Side-chain chemistry of a minibinder against an archaeal HicA toxin

The site on this target, an archaeal addiction module toxin of the HicA family, mixes charged, polar and greasy surfaces. Its strands display arginine, lysine and histidine, while a neighbouring helix exposes leucine and glycine. A binder has to cover the nonpolar patches without leaving the polar groups stripped of water and unpaired.

Target sequence: MSRLTLISGKNLCGILEGIGFKKVHQRGSHIRYEHPDGRKTVVPVHGNEQIGRGLLREILKQIELSREDYERLRCSK

Starting binder, 69 residues: MSPKAKALLERMKKIAARVAEEPDIEGGASKSERFDYAVASLGGEPMILIADDVELFDHFADLFDSLNQ

Predicted complex (target, then binder):
């Protein structure tokens, strides 16, 4: 099964903050995040809408989170 | 902005214009979602530029919001 489980921007922000990313800027529906180690990404937050699969894959690549770690974090606190 | 960021902005403007002219898709992705997908589909380097450059990020977000009803 190669399909990535989707997540809302709001919930992804929670994961990012939980692993040390900080919100550094927001414009409209998009939030820019940075980690102290230099990693950076952007997250669209539009109500409870899920992030599109293509963008989600790019975000996970930018934050260097494996599919396995993503699924673990998505399912826990 | 760097020359790469300026070039990406022009590409994003063209993408947003194209998406704005597309018909609405019932039951499918909104124009804003299609814009995000199209930009992400350009590859990881464009997404790195957007994450690195606050001015480019603001333009990207503004283009997205212009398509969001």
């Amino acid at each position: 099964m190669s399909r990535l489980t989707l997540i809302s921007g709001k919930n992804l922000c929670g994961i990012l903050e939980g692993i040390g990313f900080k919100k550094v800027h927001q414009r409209g529906s998009h939030i820019r995040y940075e980690h102290p180690d230099g990693r950076k990404t952007v997250v669209p937050v539009h109500g409870n809408e899920q992030i599109g699969r293509g963008l989600l894959r790019e975000i996970l690549k930018q934050i260097e989170l494996s599919r396995e770690d993503y699924e673990r974090l998505r399912c826990s606190k | 902005m760097s020359p790469k960021a300026k070039a990406l902005l022009e590409r994003m403007k063209k993408i947003a214009a194209r998406v704005a002219e597309e018909p609405d898709i019932e039951g499918g992705a909104s124009k804003s979602e299609r814009f995000d997908y199209a930009v992400a589909s350009l590859g990881g380097e464009p997404m790195i530029l957007i994450a690195d450059d606050v001015e480019l990020f603001d333009h990207f977000a503004d283009l997205f919001d212009s398509l969001n009803q």

All structures and binding changes here were predicted by computation, and none was observed experimentally. Each trial mutated the working design, the best binder up to that point.

Trial 1 combined G43->S and A61->E. Binder G43, in a loop, grazed target E58, and A61, in helix 4, rested against target R27 and H30. Computationally, the variant bound far less favorably than the starting design. No reliable complex emerged, and neither mutation could be blamed separately.

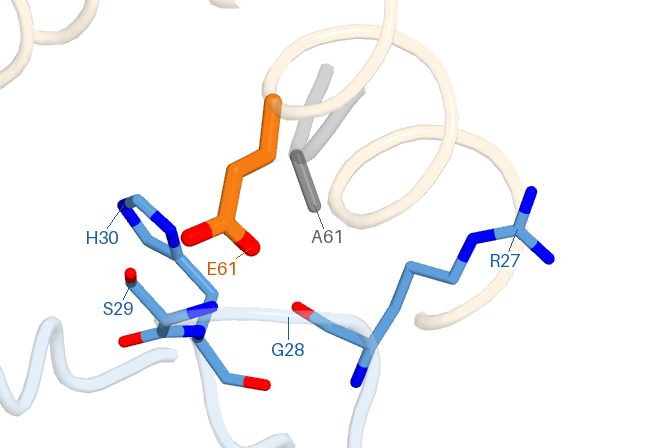
A61->E overlaid on the earlier pose, with the old side chain gray, the new one orange and target R27, G28, S29 and H30 blue. These views use one predicted model apiece and draw its polar contacts as dashes; the description keeps to bonds found in a majority of the models.

Trial 2 made F57->P in helix 4, where the phenylalanine lay across target H25, R27, H30, I31, R32 and V42. With proline, the binder was predicted to hold the target far less firmly. Its placement became uncertain, probably because proline both removed a broad packing surface and disturbed the helix.

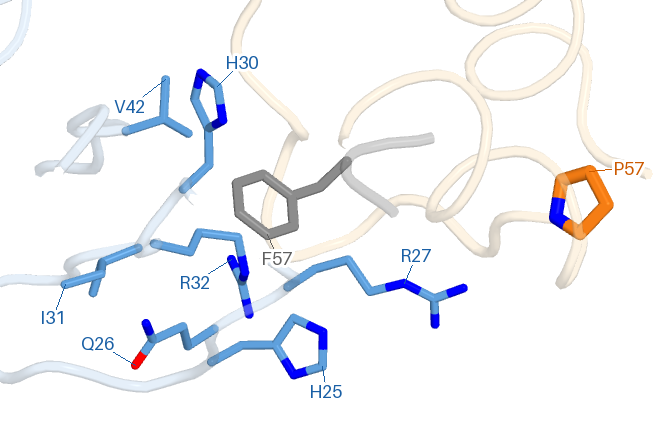
F57->P overlaid on the earlier pose, among target H25, R27, H30, I31, R32 and V42.

Trial 3 tested D62->E, lengthening a helix 4 side chain that formed a salt bridge with target R27. Once this was done, the modelled grip was looser than the working design's. No dependable pose was found. Since the charge was unchanged, the reach of the carboxylate may matter.

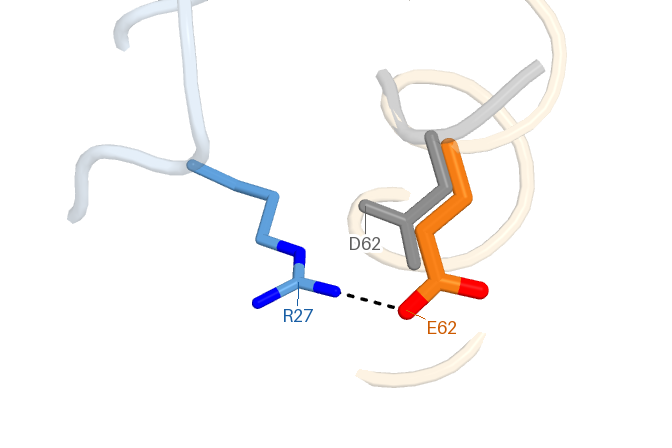
D62->E beside target R27.

Trial 4 paired I50->K with D58->L. Binder I50, in helix 3, brushed target R32 and V42, while D58, in helix 4, hydrogen-bonded to target H25 and formed a salt bridge with target R27. Computed binding compared very unfavorably with the working design. The complex was unresolved. Leucine cannot make either polar interaction, though lysine near an arginine may also have hurt.

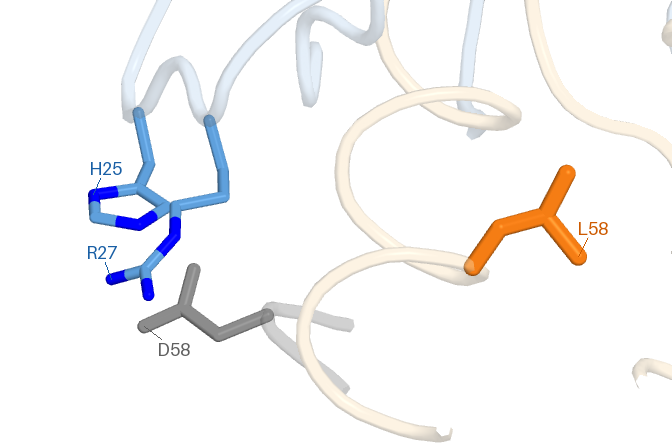
D58->L overlaid on the earlier pose, near target H25 and R27.

Trial 5 combined D58->R, at the same partner of target H25 and R27, with N68->D, at a loop residue hydrogen-bonded to target H46. With both, the binder was expected to hold the target much less firmly. It found no convincing placement. Repulsion between the arginines was a plausible cause, but was not tested alone.

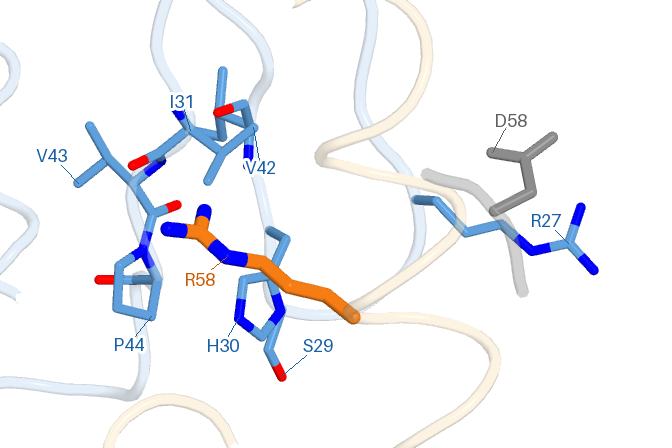
D58->R overlaid on the earlier pose, with target R27, S29, H30 and V42.

Trial 6 made A40->V in helix 2, where the alanine methyl touched target L55. After this mutation, the predicted grip was much looser. There was no trustworthy pose to inspect, but valine branches close to the backbone and may fit poorly at a snug helical contact.

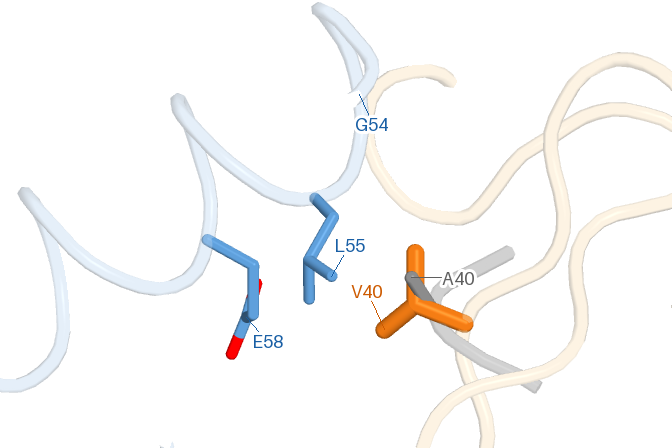
A40->V near target G54, L55 and E58.

Trial 7 tested D36->Q, at another helix 2 residue lying against target L55. Computationally, this binder bound less favorably than the working design. The glutamine kept that contact, reached target P44 and hydrogen-bonded to target H30, so the contacts did not explain the decline.

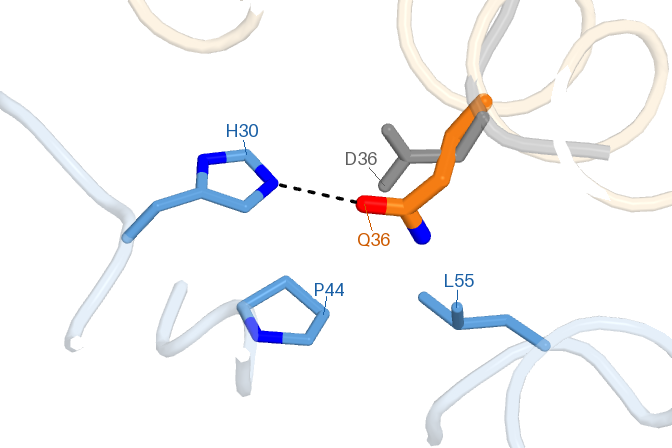
D36->Q with target H30, P44 and L55.

Trial 8 made D62->Q at the salt bridge to target R27. With glutamine, the predicted hold was far weaker. No clear binding arrangement remained. The similarly sized glutamate had cost less, suggesting that this position depends on negative charge as well as on aspartate's short reach.

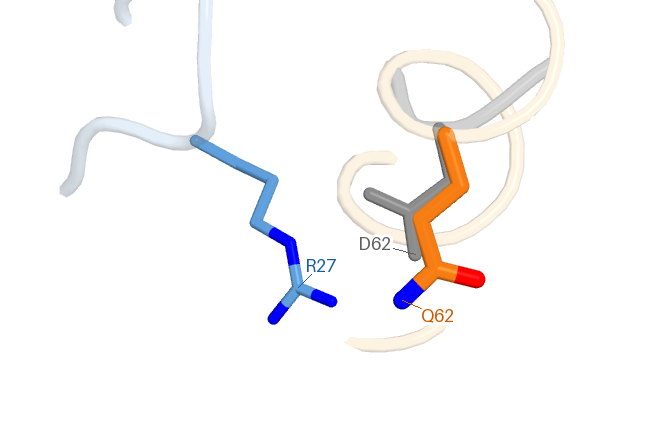
D62->Q overlaid on the earlier pose, beside target R27.

Trial 9 combined A40->L, facing target L55, with A61->M, facing target R27 and H30. Once both alanines were replaced, the binder was predicted to grip more loosely. Both new side chains kept those partners, and binder D52 gained a backbone hydrogen bond to target R32. However, binder M47 lost its backbone hydrogen bond to target Q62, and binder F57 lost touch with target I31. The added bulk may have shifted the interface.

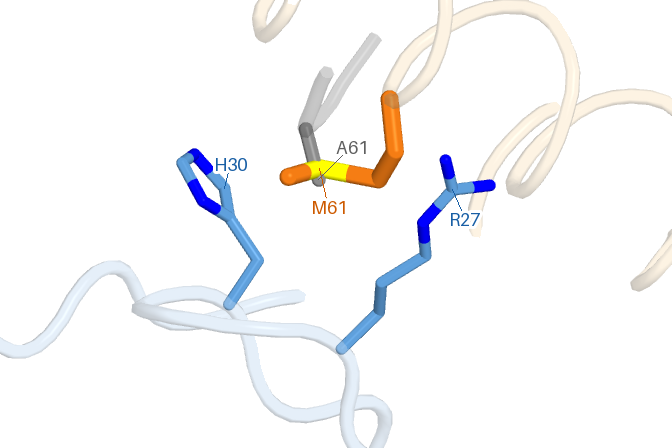
A61->M against target R27 and H30.

Trial 10 joined D36->R, beside target L55, to D62->E, at the bridge to target R27. In the calculation, the pair bound unfavorably compared with the working design. The pose was uncertain. D62->E alone had caused a broadly similar decline, leaving the arginine's contribution unclear.

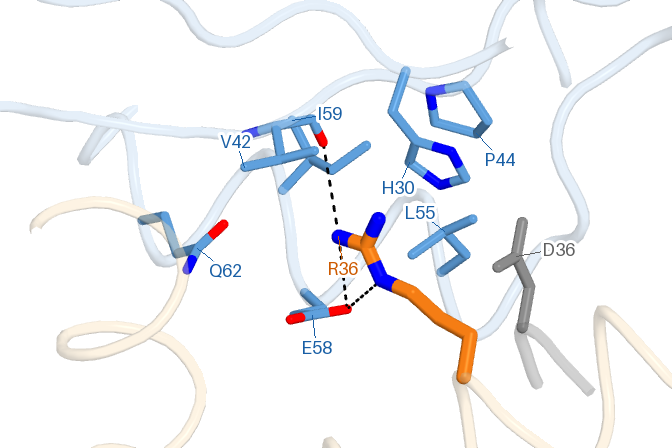
D36->R among target H30, P44, L55, E58 and Q62.

Trial 11 made V54->P and D58->E in helix 4. The valine leaned on target H25 and R32, and the aspartate engaged target H25 and R27. With these mutations, the modelled binder held the target less firmly. Its contacts could not be assigned reliably. Lost valine packing or a displaced carboxylate could each have contributed, and the starting sequence remained the working design.

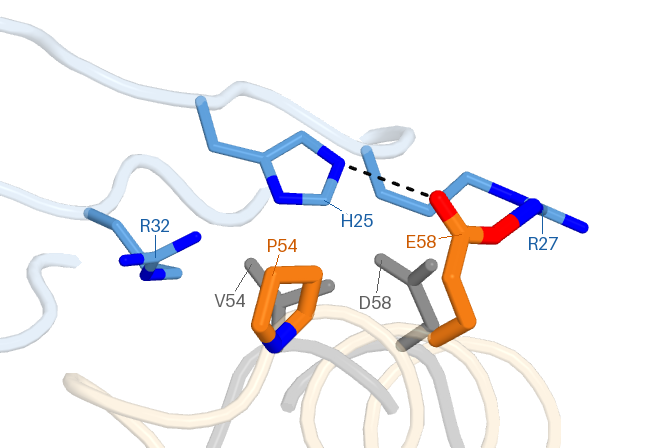
V54->P and D58->E with target H25, R27 and R32.

Trial 12 tested Y37->E in helix 2, where the tyrosine lay against target G54. Once glutamate was in place, the predicted grip tightened. It touched target G52 and G54 and hydrogen-bonded to the backbone of target G54 and L55. Amide groups in the first turn of a helix lack their usual partners, which likely made a carboxylate a good match here. The mutation was carried forward.

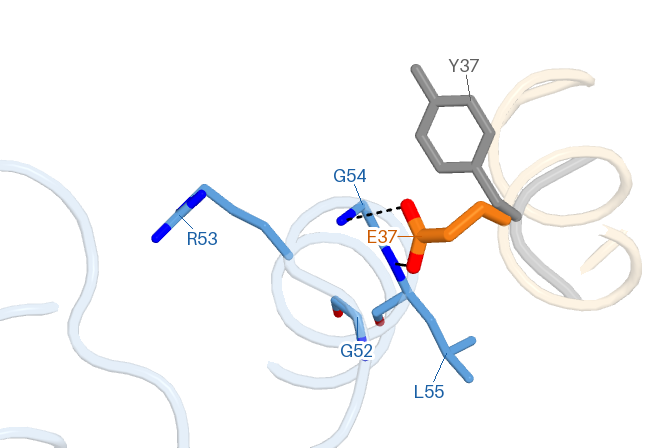
Y37->E beside target G52, R53, G54 and L55.

Trial 13 paired A61->V, against target R27 and H30, with N68->A, at the asparagine that touched and hydrogen-bonded to target H46. Computationally, the variant bound less favorably than the new working design. Valine retained both neighbours, while binder A68 made no lasting contact. Crowding or the missing hydrogen bond could have been responsible.

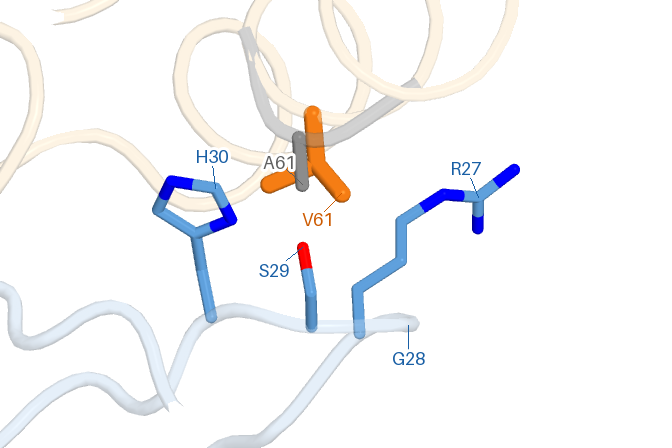
A61->V near target R27, G28, S29 and H30.

Trial 14 combined E33->G and G44->S. Binder E33, in helix 2, sat near the like charge of target E49, and G44, in helix 3, scarcely reached target E58. With both mutations, the binder was predicted to hold the target more firmly. The new glycine only skimmed target E49, and the serine hydrogen-bonded to target E58. Relief of repulsion, the added bond or both may have helped, and both mutations were kept.

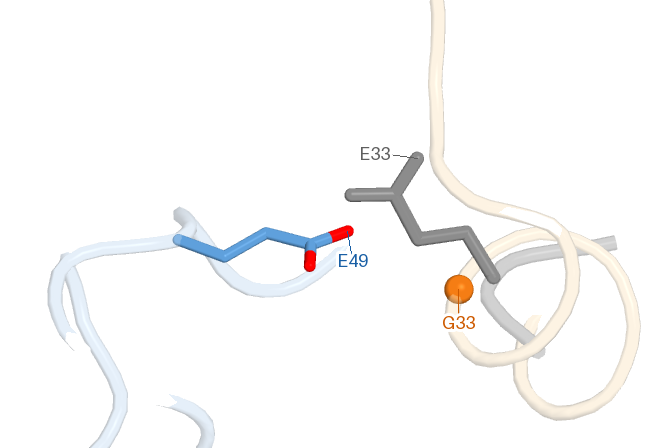
E33->G beside target E49.

Trial 15 made F64->S in helix 4, where the ring contacted target S29, H30 and H46. After this mutation, the computed grip was far tighter. Serine itself only grazed target H30 and H46, but binder S30 gained a backbone hydrogen bond to target E49, binder S32 met target H46, and binder D36 traded contact with target L55 for target H30. The ring had probably kept helix 2 and the preceding loop from settling against the target. The serine joined the working design.

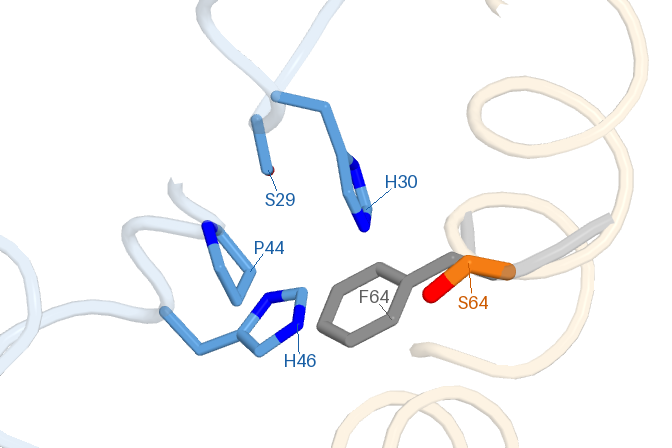
F64->S with target S29, H30, P44 and H46.

Trial 16 tested S32->A at the helix 2 contact with target H46. Computationally, this binder bound comparably to the working design, which was retained. Alanine preserved the contact, and binder S64 gained a hydrogen bond to target H30. The hydroxyl of binder S32 therefore seemed dispensable.

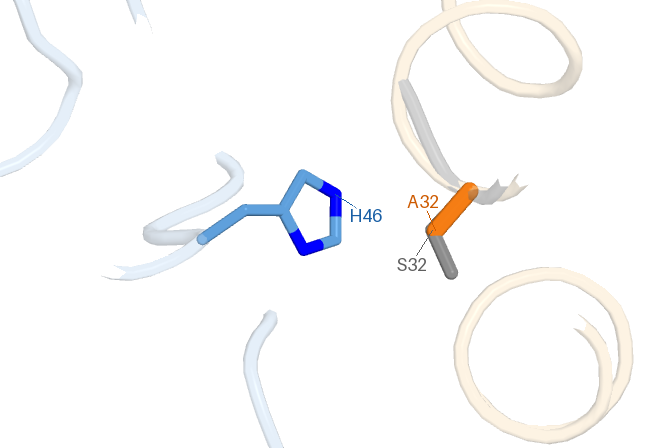
S32->A against target H46.

Trial 17 made D65->E in helix 4, where aspartate hydrogen-bonded to the backbone and side chain of target S29. With glutamate, the binder was expected to hold the target about as firmly. These interactions persisted, suggesting room for a longer acid here. The working design kept its aspartate.

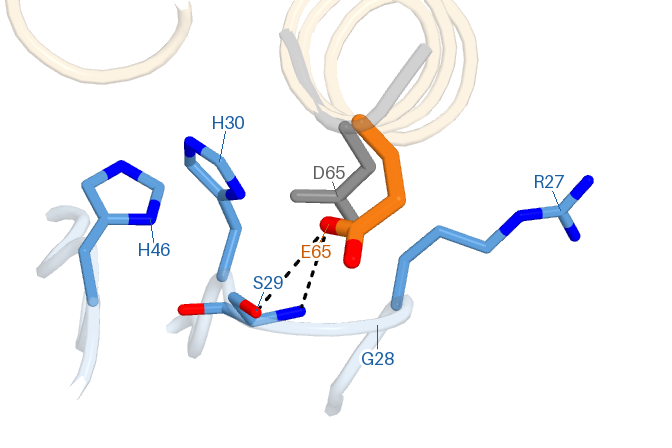
D65->E near target R27, G28, S29, H30 and H46.

Trial 18 combined D58->H, at the partner of target H25 and R27, with S64->N, at the light contact with target H30 and H46. Once both were made, the predicted grip was far looser. Histidine still touched target R27 but lacked the salt bridge and the hydrogen bond to target H25. Asparagine pressed against target H30, while binder D36 left target H30, P44 and H46 for L55. Lost charge pairing and renewed crowding were both plausible causes, and neither mutation was kept.

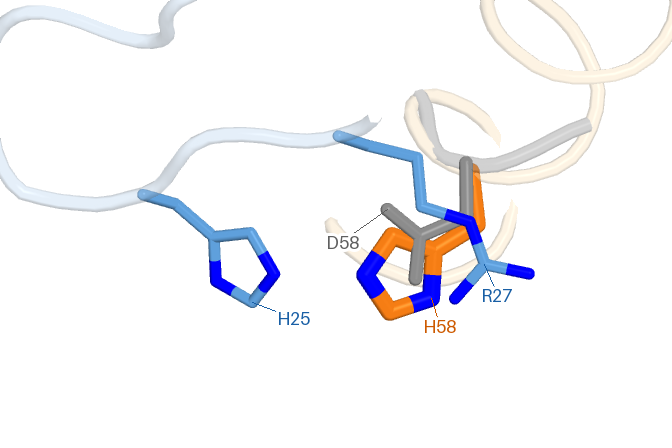
D58->H with target H25 and R27.

The best design overall came from trial 15 and carried E33->G, Y37->E, G44->S and F64->S. Its predicted binding was far better than that of the start, and its interface was modelled with confidence.

Final sequence: MSPKAKALLERMKKIAARVAEEPDIEGGASKSGRFDEAVASLGSEPMILIADDVELFDHFADLSDSLNQ

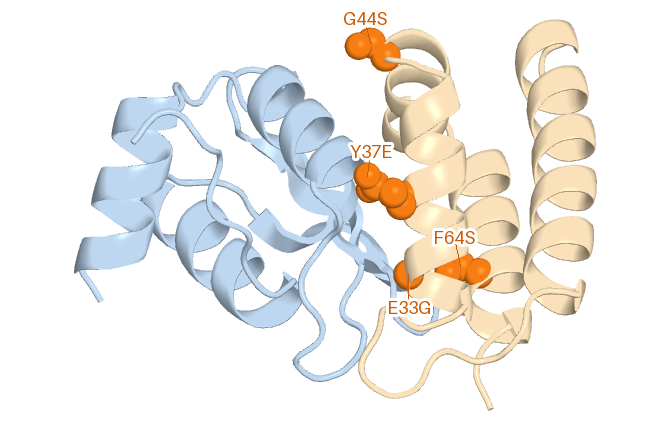
The whole final complex, with the target pale blue, the binder pale orange and side chains that differ from the start as orange spheres.

Against this target, the predictions favored an aromatic ring at binder position 57 spread across the strands, supported by binder V54 and by short acids at 58 and 62 paired with target R27. Binder M47, A51 and D52 extended the modelled interface to target L55, R32 and K40. A glutamate at binder position 37 suited the start of the target helix, and either acid at binder position 65 served target S29.

Elsewhere on the binder, the predictions favored small side chains: serine at 64, alanine at 40, serine or alanine at 32 and, tested only as a pair, glycine at 33 with serine at 44. They disfavored a bulky ring at 64, proline at 57, glutamine at 36, and a longer or neutral residue at 62. Every variant that replaced binder D58, A61 or N68 also fared worse, though always alongside another mutation, so the case for leaving those alone is less certain.